The target is an Rrf2 family transcriptional regulator from Planctomycetota, possibly a single domain of it.

Target sequence: MAIIKRETDYAVRALRKLAGADDFVSVSVLAEGEDVPAIFLRKIMQRLNRAGMVQSRQGPFGGYRLNVAPEDITLLDVVETVQGPLVMNECFVEPEVCRRTEFCPVRVRLAELQVELNARLAEVTLGEVFSAEPAGEGAAR

The starting binder is a 68-residue minibinder: SAAAARRQLAREYLEFFRPDMTPEQFAAFERAVNAIPLDDSYNARLNPVVEFYARKFVELGGDDDDNQ

Predicted structure:
């Protein structure tokens, strides 16, 4: 069960590229090597901009840059901004999908795990994520 | 399976853009995506279809496109 959607994965990757840049980065540059339609990333970046994580600049030299330090952005912030509230099971979002939602012992345990997962994601910053790669190992020099 | 993974990828794009489209626009988008053969060229065909329909139906923050 993949609870982190593609848009969130690509958002984190775009934010990593912005963290390494000295100036505004266009969506076309952010899309390099990502094998997704540029419009998909453009819409992701608009969501991040509305949340205040990035700032945009219009025009031929425009694009996006970070508005908030990676140390101040949590994984949960990105998840909720880009894909919406995190859910582990369709029963939490669509009660009619699971007839047992009212009395299901499994649902009770999953709700407890959902709270813990959210808390753990809120404790992980992008600064930590981006610094976890040793120099010269996970990135080109 | 490869076919299942391709259907899942298409579904993710459809749901991602759904809030930005009217029901008629979404239906046209969905029909175009569902018409793509589920073979080895699927991603190469899917990306241009997504680009075309999203550009056609989704407003991208006014008229200030930085590359247009």
């Amino acid at each position: 069960m993949a609870i982190i959607k593609r848009e969130t994965d690509y958002a984190v990757r775009a934010l990593r590229k912005l963290a390494g840049a000295d100036d505004f980065v266009s969506v076309s540059v952010l899309a390099e090597g990502e094998d997704v339609p540029a419009i998909f990333l453009r819409k992701i970046m608009q969501r991040l901009n509305r949340a205040g994580m990035v700032q945009s600049r219009q025009g031929p030299f425009g694009g996006y840059r970070l508005n908030v330090a990676p140390e101040d952005i949590t994984l949960l912030d990105v998840v909720e901004t880009v894909q919406g509230p995190l859910v582990m099971n369709e029963c939490f979002v669509e009660p009619e999908v699971c007839r047992r939602t009212e009395f299901c012992p499994v649902r009770v345990r999953l709700a407890e795990l959902q709270v813990e997962l959210n808390a753990r994601l809120a404790e992980v910053t992008l600064g930590e994520v981006f610094s976890a790669e040793p120099a010269g190992e996970g990135a080109a020099r | 399976s490869a076919a299942a993974a391709r259907r899942q990828l298409a579904r993710e794009y459809l749901e991602f853009f759904r809030p930005d489209m009217t029901p008629e626009q979404f239906a046209a988008f969905e029909r175009a995506v569902n018409a793509i053969p589920l073979d080895d060229s699927y991603n190469a065909r899917l990306n241009p279809v997504v680009e075309f329909y999203a550009r056609k139906f989704v407003e991208l923050g006014g008229d200030d496109d930085d590359n247009q």

The site centers on the target's Pro37, Ile39 and Phe40, a nonpolar patch bordered by Arg6, Arg42, Lys43 and Arg47. The binder meets it with helices 1 and 3 and its tail. All structures and effects on binding are computational judgments from a predicted interface, not measurements.

## Mutant 1

Problem: What does E24A, in the binder's helix 2, do to the starting design?

Solution: It is predicted to be neutral. Neither glutamate nor alanine makes steady contact with the target, so the lost charge has no evident partner. The starting design remains the current lead.

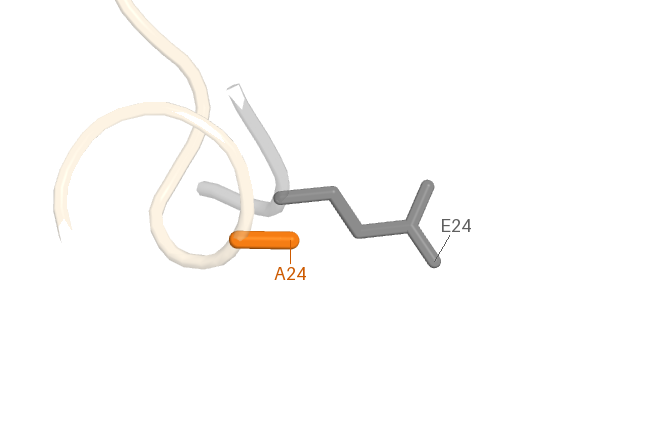
Close-up of E24A, with the old side chain gray and the new one orange; target residues, blue in these close-ups, are too distant to appear. Throughout, dashed lines are the polar contacts of just the one model drawn; the text goes by what most predictions agree on, which may be fewer bonds.

## Mutant 2

Problem: How do Y13N and F16Y fare together in helix 1?

Solution: Computed binding goes down sharply, and the binder cannot be placed reliably. Its Tyr13 originally hydrogen-bonds to the target's Arg6 and covers Pro37 and Phe40, while its Phe16 lies against the target's Glu7, Phe40, Lys43, Ile44 and Arg47. Losing one ring and adding a hydroxyl to the other could each disturb that fit.

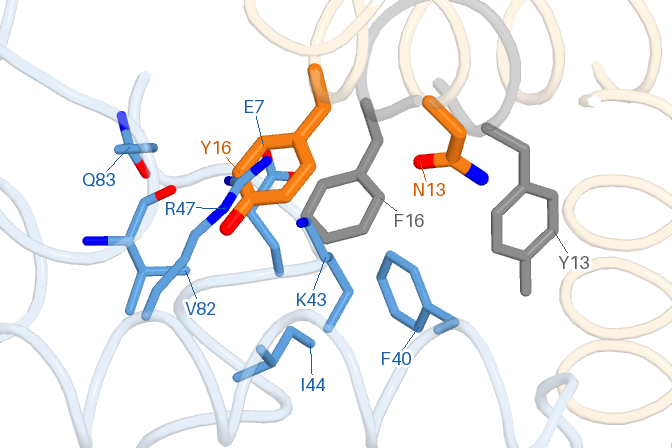
Y13N and F16Y laid onto the earlier pose, near target residues including Glu7, Phe40, Lys43, Ile44 and Arg47.

## Mutant 3

Problem: What follows from A10G in helix 1 with A54P in helix 3?

Solution: This is expected to be a far weaker binder, with no dependable pose. The binder's Ala10 has no lasting target contact, but its Ala54 rests on the target's Ile39. Glycine loosens helices and proline interrupts their hydrogen bonding, so either may undermine the fold.

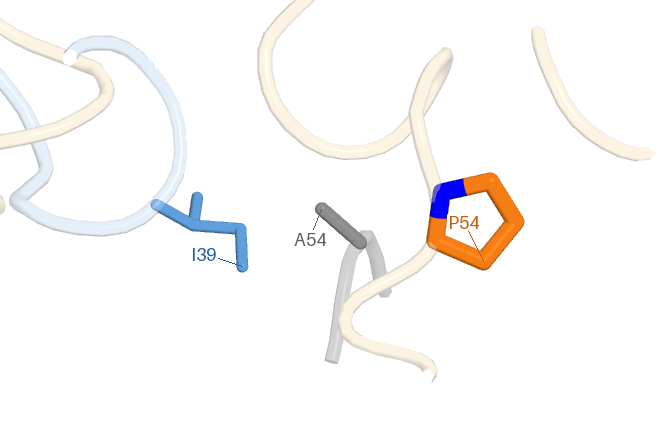
A54P laid onto the earlier pose, beside the target's Ile39.

## Mutant 4

Problem: What about A44P alone, in helix 3?

Solution: It is predicted to be strongly deleterious, leaving the binder's position uncertain. The original alanine does not engage the target, so lost contacts offer no explanation. Proline may distort the helix in this sequence.

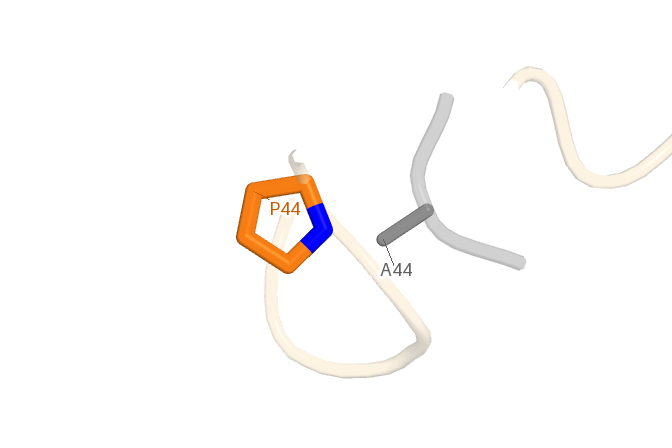
A44P laid onto the earlier pose, with no target residue close enough to draw.

## Mutant 5

Problem: How does A28E, in helix 2, affect the prediction?

Solution: The mutant is predicted to bind better and becomes the current lead. Neither side chain holds a target contact, so the cause is unclear. The added negative charge might suit a positively charged site from a distance.

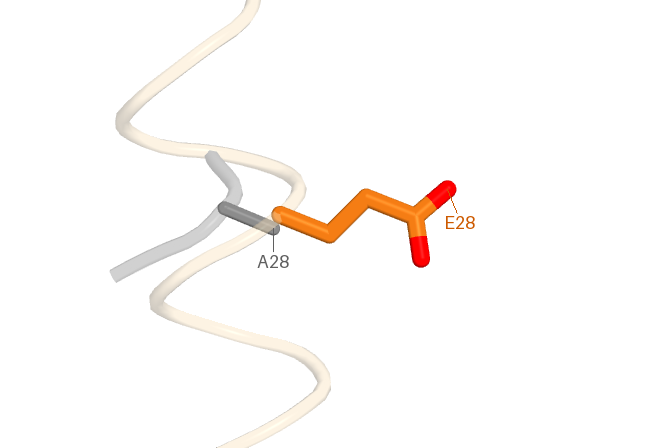
Close-up of A28E, with no target residue nearby.

## Mutant 6

Problem: What happens with P48A in helix 3?

Solution: It is expected to help, and joins A28E in the current lead. Neither proline nor alanine steadily touches the target, but alanine may let the helix form more regularly. In the tail, the binder's Asp65 gains contact with the target's Ser26, while its Asp66 loses a salt bridge to the target's Arg42.

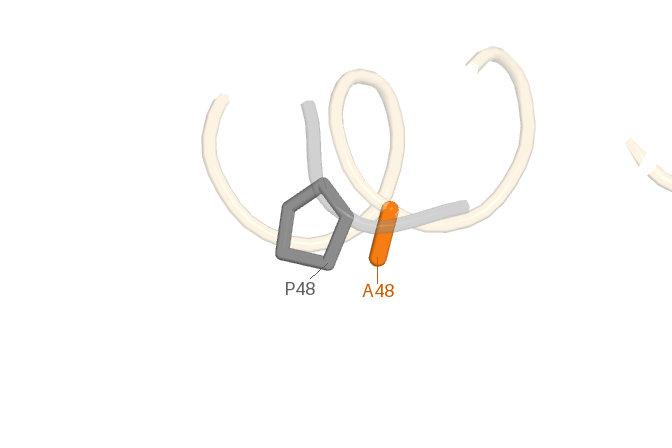
Close-up of P48A, with no target residue in range.

## Mutant 7

Problem: R45E reverses a charge in helix 3. Does that matter?

Solution: Computed binding stays about level, and the current lead stands. Neither residue has a steady target partner. The binder's Asp65 leaves the target's Ser26, suggesting that this contact is dispensable.

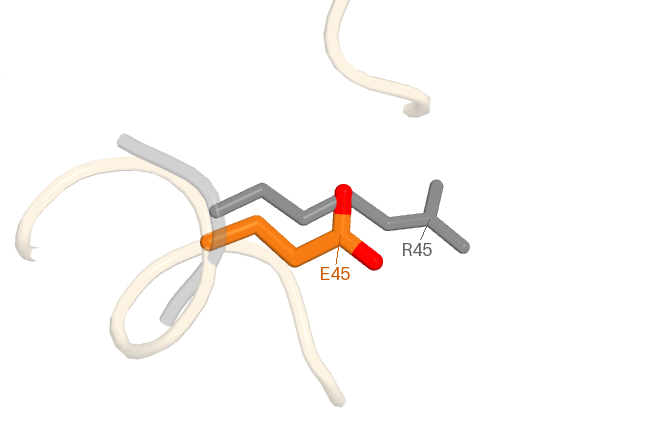
Close-up of R45E, without neighboring target residues.

## Mutant 8

Problem: What if R45E comes with A54V, also in helix 3?

Solution: The pair is expected to hurt. Binder position 45 stays clear of the target, and valine meets the target's Ile39 as alanine does. The binder's Arg55 now reaches Ile39 too, and the tail contact with the target's Ser26 goes. Since R45E alone is predicted to be neutral, suspicion falls on valine.

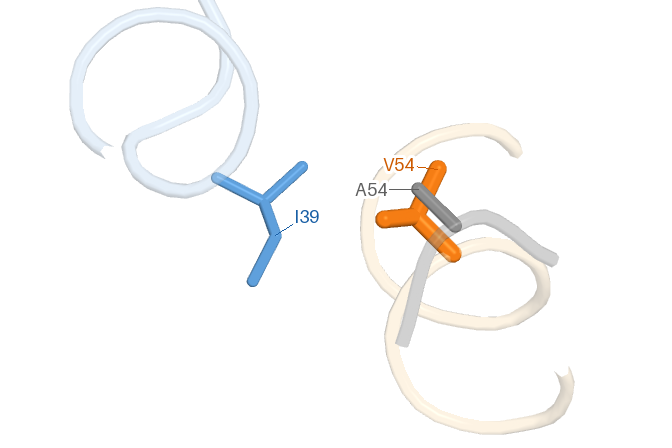
A54V beside the target's Ile39.

## Mutant 9

Problem: How does E24A behave in the current lead?

Solution: Again it is predicted to be neutral and is not kept. The position still makes no steady target contact. The binder's Glu51 picks up the target's Pro37 and its Asp65 leaves the target's Ser26, with no apparent net effect.

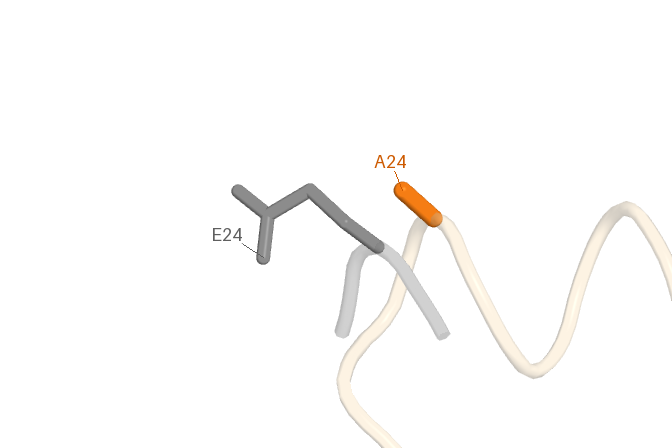
Close-up of E24A, with no target residue near enough to show.

## Mutant 10

Problem: What does A54V do by itself?

Solution: This mutant is predicted to bind worse, so valine alone can account for the outcome of mutant 8. The same pattern appears: the binder's Val54 and Arg55 touch the target's Ile39, and its Asp65 loses the target's Ser26. The branched side chain may fit awkwardly with its present neighbors.

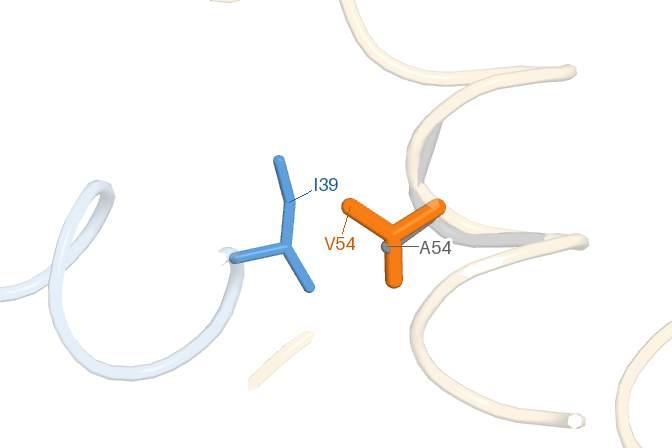
A54V next to the target's Ile39.

## Mutant 11

Problem: What comes of A44P with E59G, in the loop after helix 3?

Solution: The pair is predicted to be neutral and is set aside. Binder position 44 stays off the target, Gly59 grazes the target's Ile39 where glutamate had no steady contact, and the tail releases the target's Ser26. Compare mutant 4: proline is now tolerated, perhaps owing to P48A, A28E or E59G.

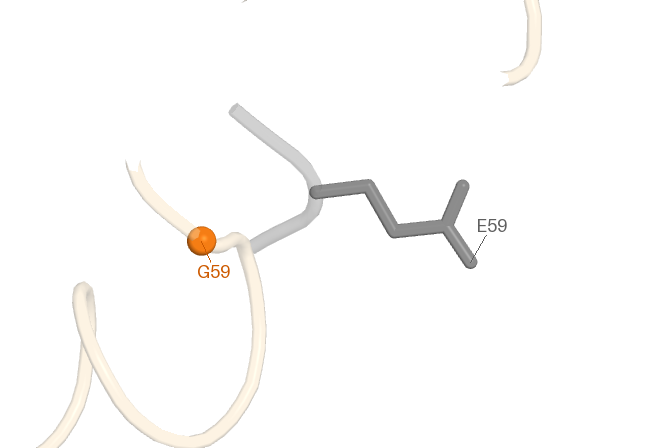
Close-up of E59G, with no target residue close enough to draw.

## Mutant 12

Problem: How do Y13L in helix 1 and A54R in helix 3 fare?

Solution: Computed binding goes down steeply, and no trustworthy pose emerges. Leucine replaces the ring covering the target's Pro37 and Phe40, while arginine puts bulk and charge beside the target's nonpolar Ile39. Either could be responsible.

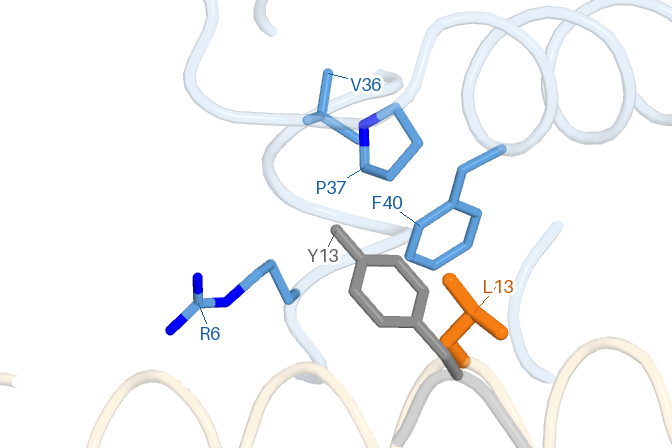
Y13L with the target's Arg6, Val36, Pro37 and Phe40.

## Mutant 13

Problem: What is the effect of F16S with F17P in helix 1?

Solution: They are expected to hurt greatly, and the docking becomes unreliable. In the current lead, both phenylalanines contact the target's Phe40, with the binder's Phe17 also covering the target's Ile39. Small, polar serine and helix-breaking proline probably dismantle this hydrophobic cluster.

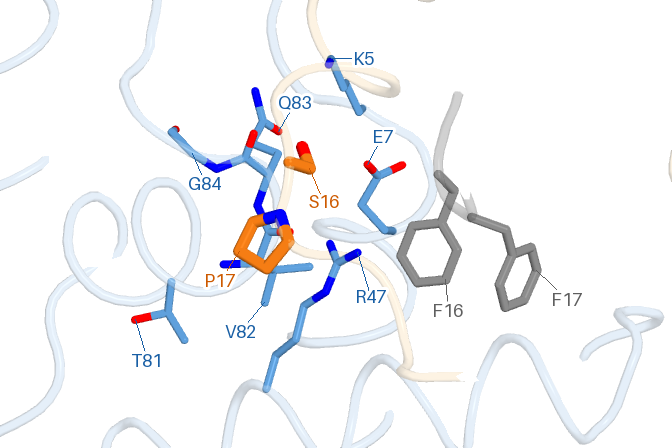
F16S and F17P laid onto the earlier pose, near target residues including Lys5, Glu7, Arg47 and Val82.

## Mutant 14

Problem: What does D64Q do in the binder's tail?

Solution: Computed binding changes little, so the current lead stays. Aspartate lies against the target's Gln58, whereas glutamine just brushes the target's Arg42. The shift suggests a mobile tail with no strong need for charge at this position.

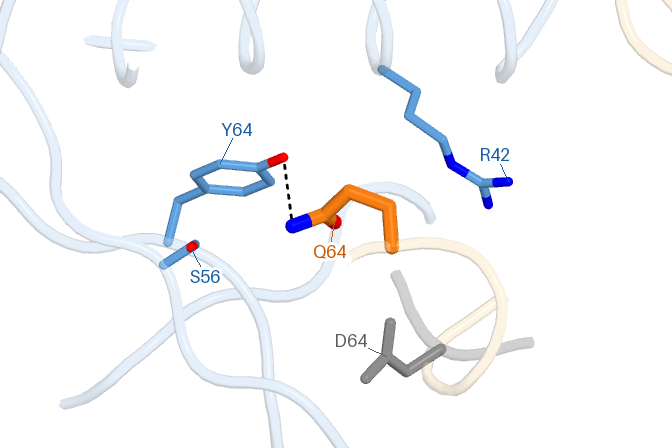
D64Q, with the old binder laid onto the new pose, near the target's Arg42, Ser56 and Tyr64.

## Mutant 15

Problem: How does N47S, in helix 3, compare with the current lead?

Solution: It is expected to be a weaker binder. Both side chains touch the target's Pro37, and the tail's contact with the target's Ser26 disappears, so contacts explain little. Shorter serine may reach less well toward the target's Asp35, which the asparagine hydrogen-bonds to in the starting design.

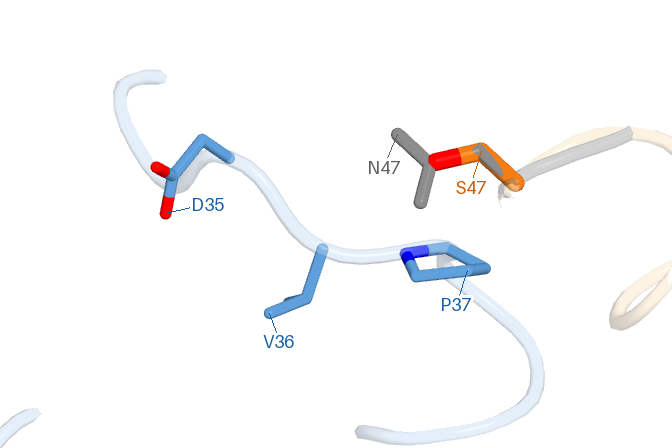
N47S beside the target's Asp35, Val36 and Pro37.

## Mutant 16

Problem: What happens with E51L, further along helix 3?

Solution: The mutant is predicted to bind far worse, with no convincing placement. The binder's Glu51 accepts hydrogen bonds from the backbone of the target's Ala38 and Ile39, apparently capping the start of that helix. Leucine cannot do this, however well it might suit the isoleucine side chain.

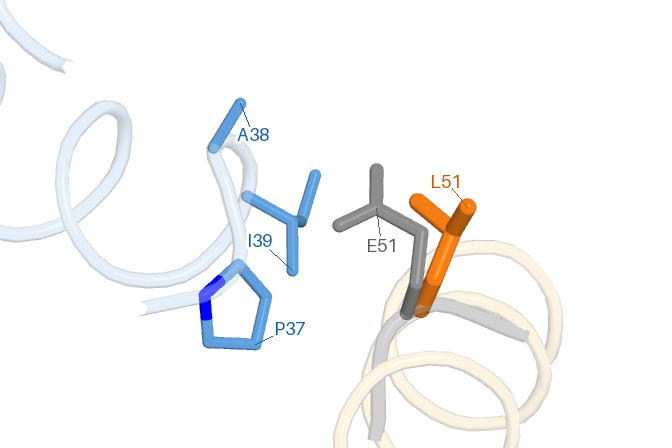
E51L with the target's Pro37, Ala38 and Ile39.

## Mutant 17

Problem: What do A54V and E59G do together?

Solution: The combination is predicted to be beneficial and becomes the current lead. The binder's Val54 keeps contact with the target's Ile39, while position 59 has no steady contact before or after. The binder's Phe16 gains a backbone hydrogen bond to the target's Lys43 and loses Ile44, and the tail leaves the target's Ser26. A more flexible loop may accommodate valine, but E59G is never tested alone, so the credit stays with the pair.

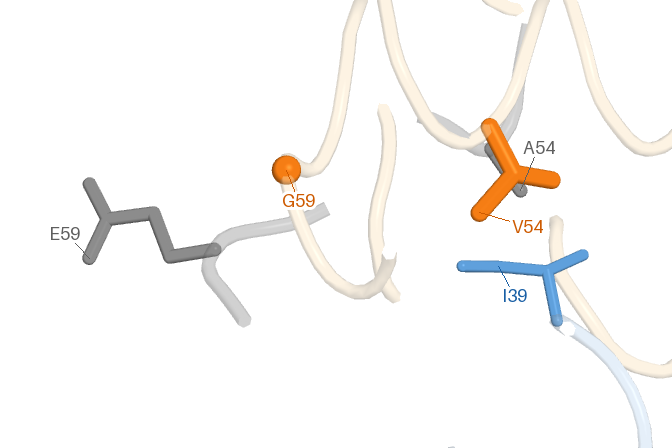
A54V and E59G with the target's Ile39.

## Mutant 18

Problem: What follows from F16M with D20S in helix 1?

Solution: Computed binding goes down heavily, and the pose is left in doubt. Methionine removes the ring lying against the target's Glu7, Phe40 and Lys43. Serine removes the aspartate's salt bridge to that same lysine. The two losses cannot be separated here.

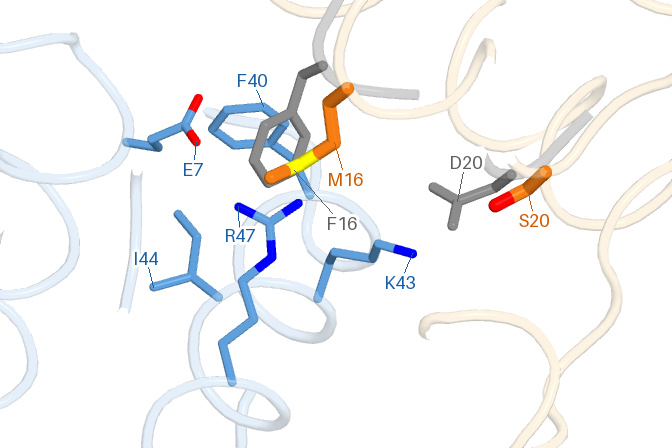
F16M and D20S with the target's Glu7, Phe40, Lys43, Ile44 and Arg47.

## Mutant 19

Problem: How does D66L, in the tail, affect the design?

Solution: It is predicted to be neutral and is not kept. In the current lead, the binder's Asp66 again forms a salt bridge with the target's Arg42, whereas leucine only skims the target's Arg57. That bridge seems to contribute little.

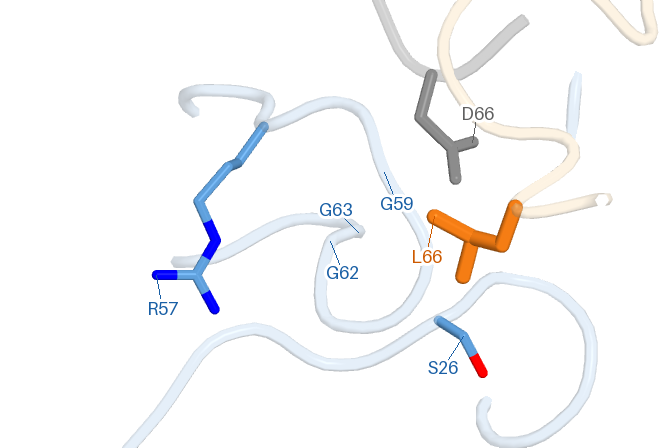
D66L, with the old binder laid onto the new pose, near target residues including Ser26, Arg57 and Gly59.

## What the target wants

The best design is mutant 17, which carries A28E, P48A, A54V and E59G and is predicted to bind far better than the start.

Final sequence: SAAAARRQLAREYLEFFRPDMTPEQFAEFERAVNAIPLDDSYNARLNAVVEFYVRKFVGLGGDDDDNQ

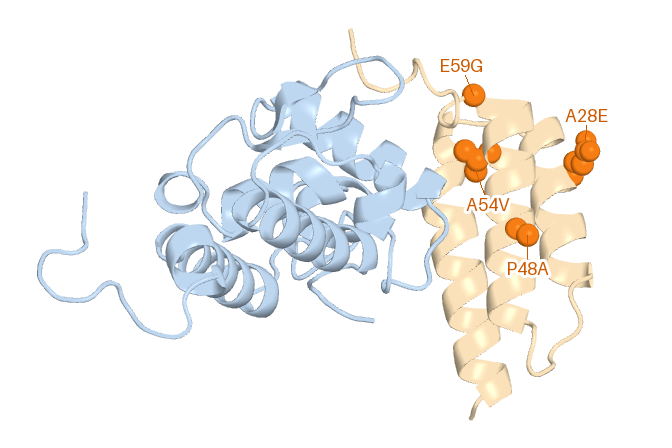
The final complex, with the target pale blue, the binder pale orange and the side chains that differ from the start as orange spheres.

The predictions favor keeping the binder's aromatic Tyr13, Phe16 and Phe17 over the target's Pro37, Ile39 and Phe40, although these rings are only ever replaced within double mutants. Around them, the binder's acidic Glu12 and Asp20 pair with the target's Arg6 and Lys43 in the model.

Single replacements give clearer evidence in the binder's helix 3. Position 51 favors glutamate, which accepts hydrogen bonds from the target's backbone, and position 47 favors asparagine over serine. Position 54 appears to suit a compact nonpolar side chain against the target's Ile39, with valine favored only alongside Gly59. Away from the interface, the binder's Glu28 and Ala48 are preferred, while its positions 24, 45, 64 and 66 tolerate the changes tried.

The predictions argue against stripping the aromatic cluster, making the binder's Glu51 hydrophobic, or placing proline in its contact helices without regard to the surrounding sequence.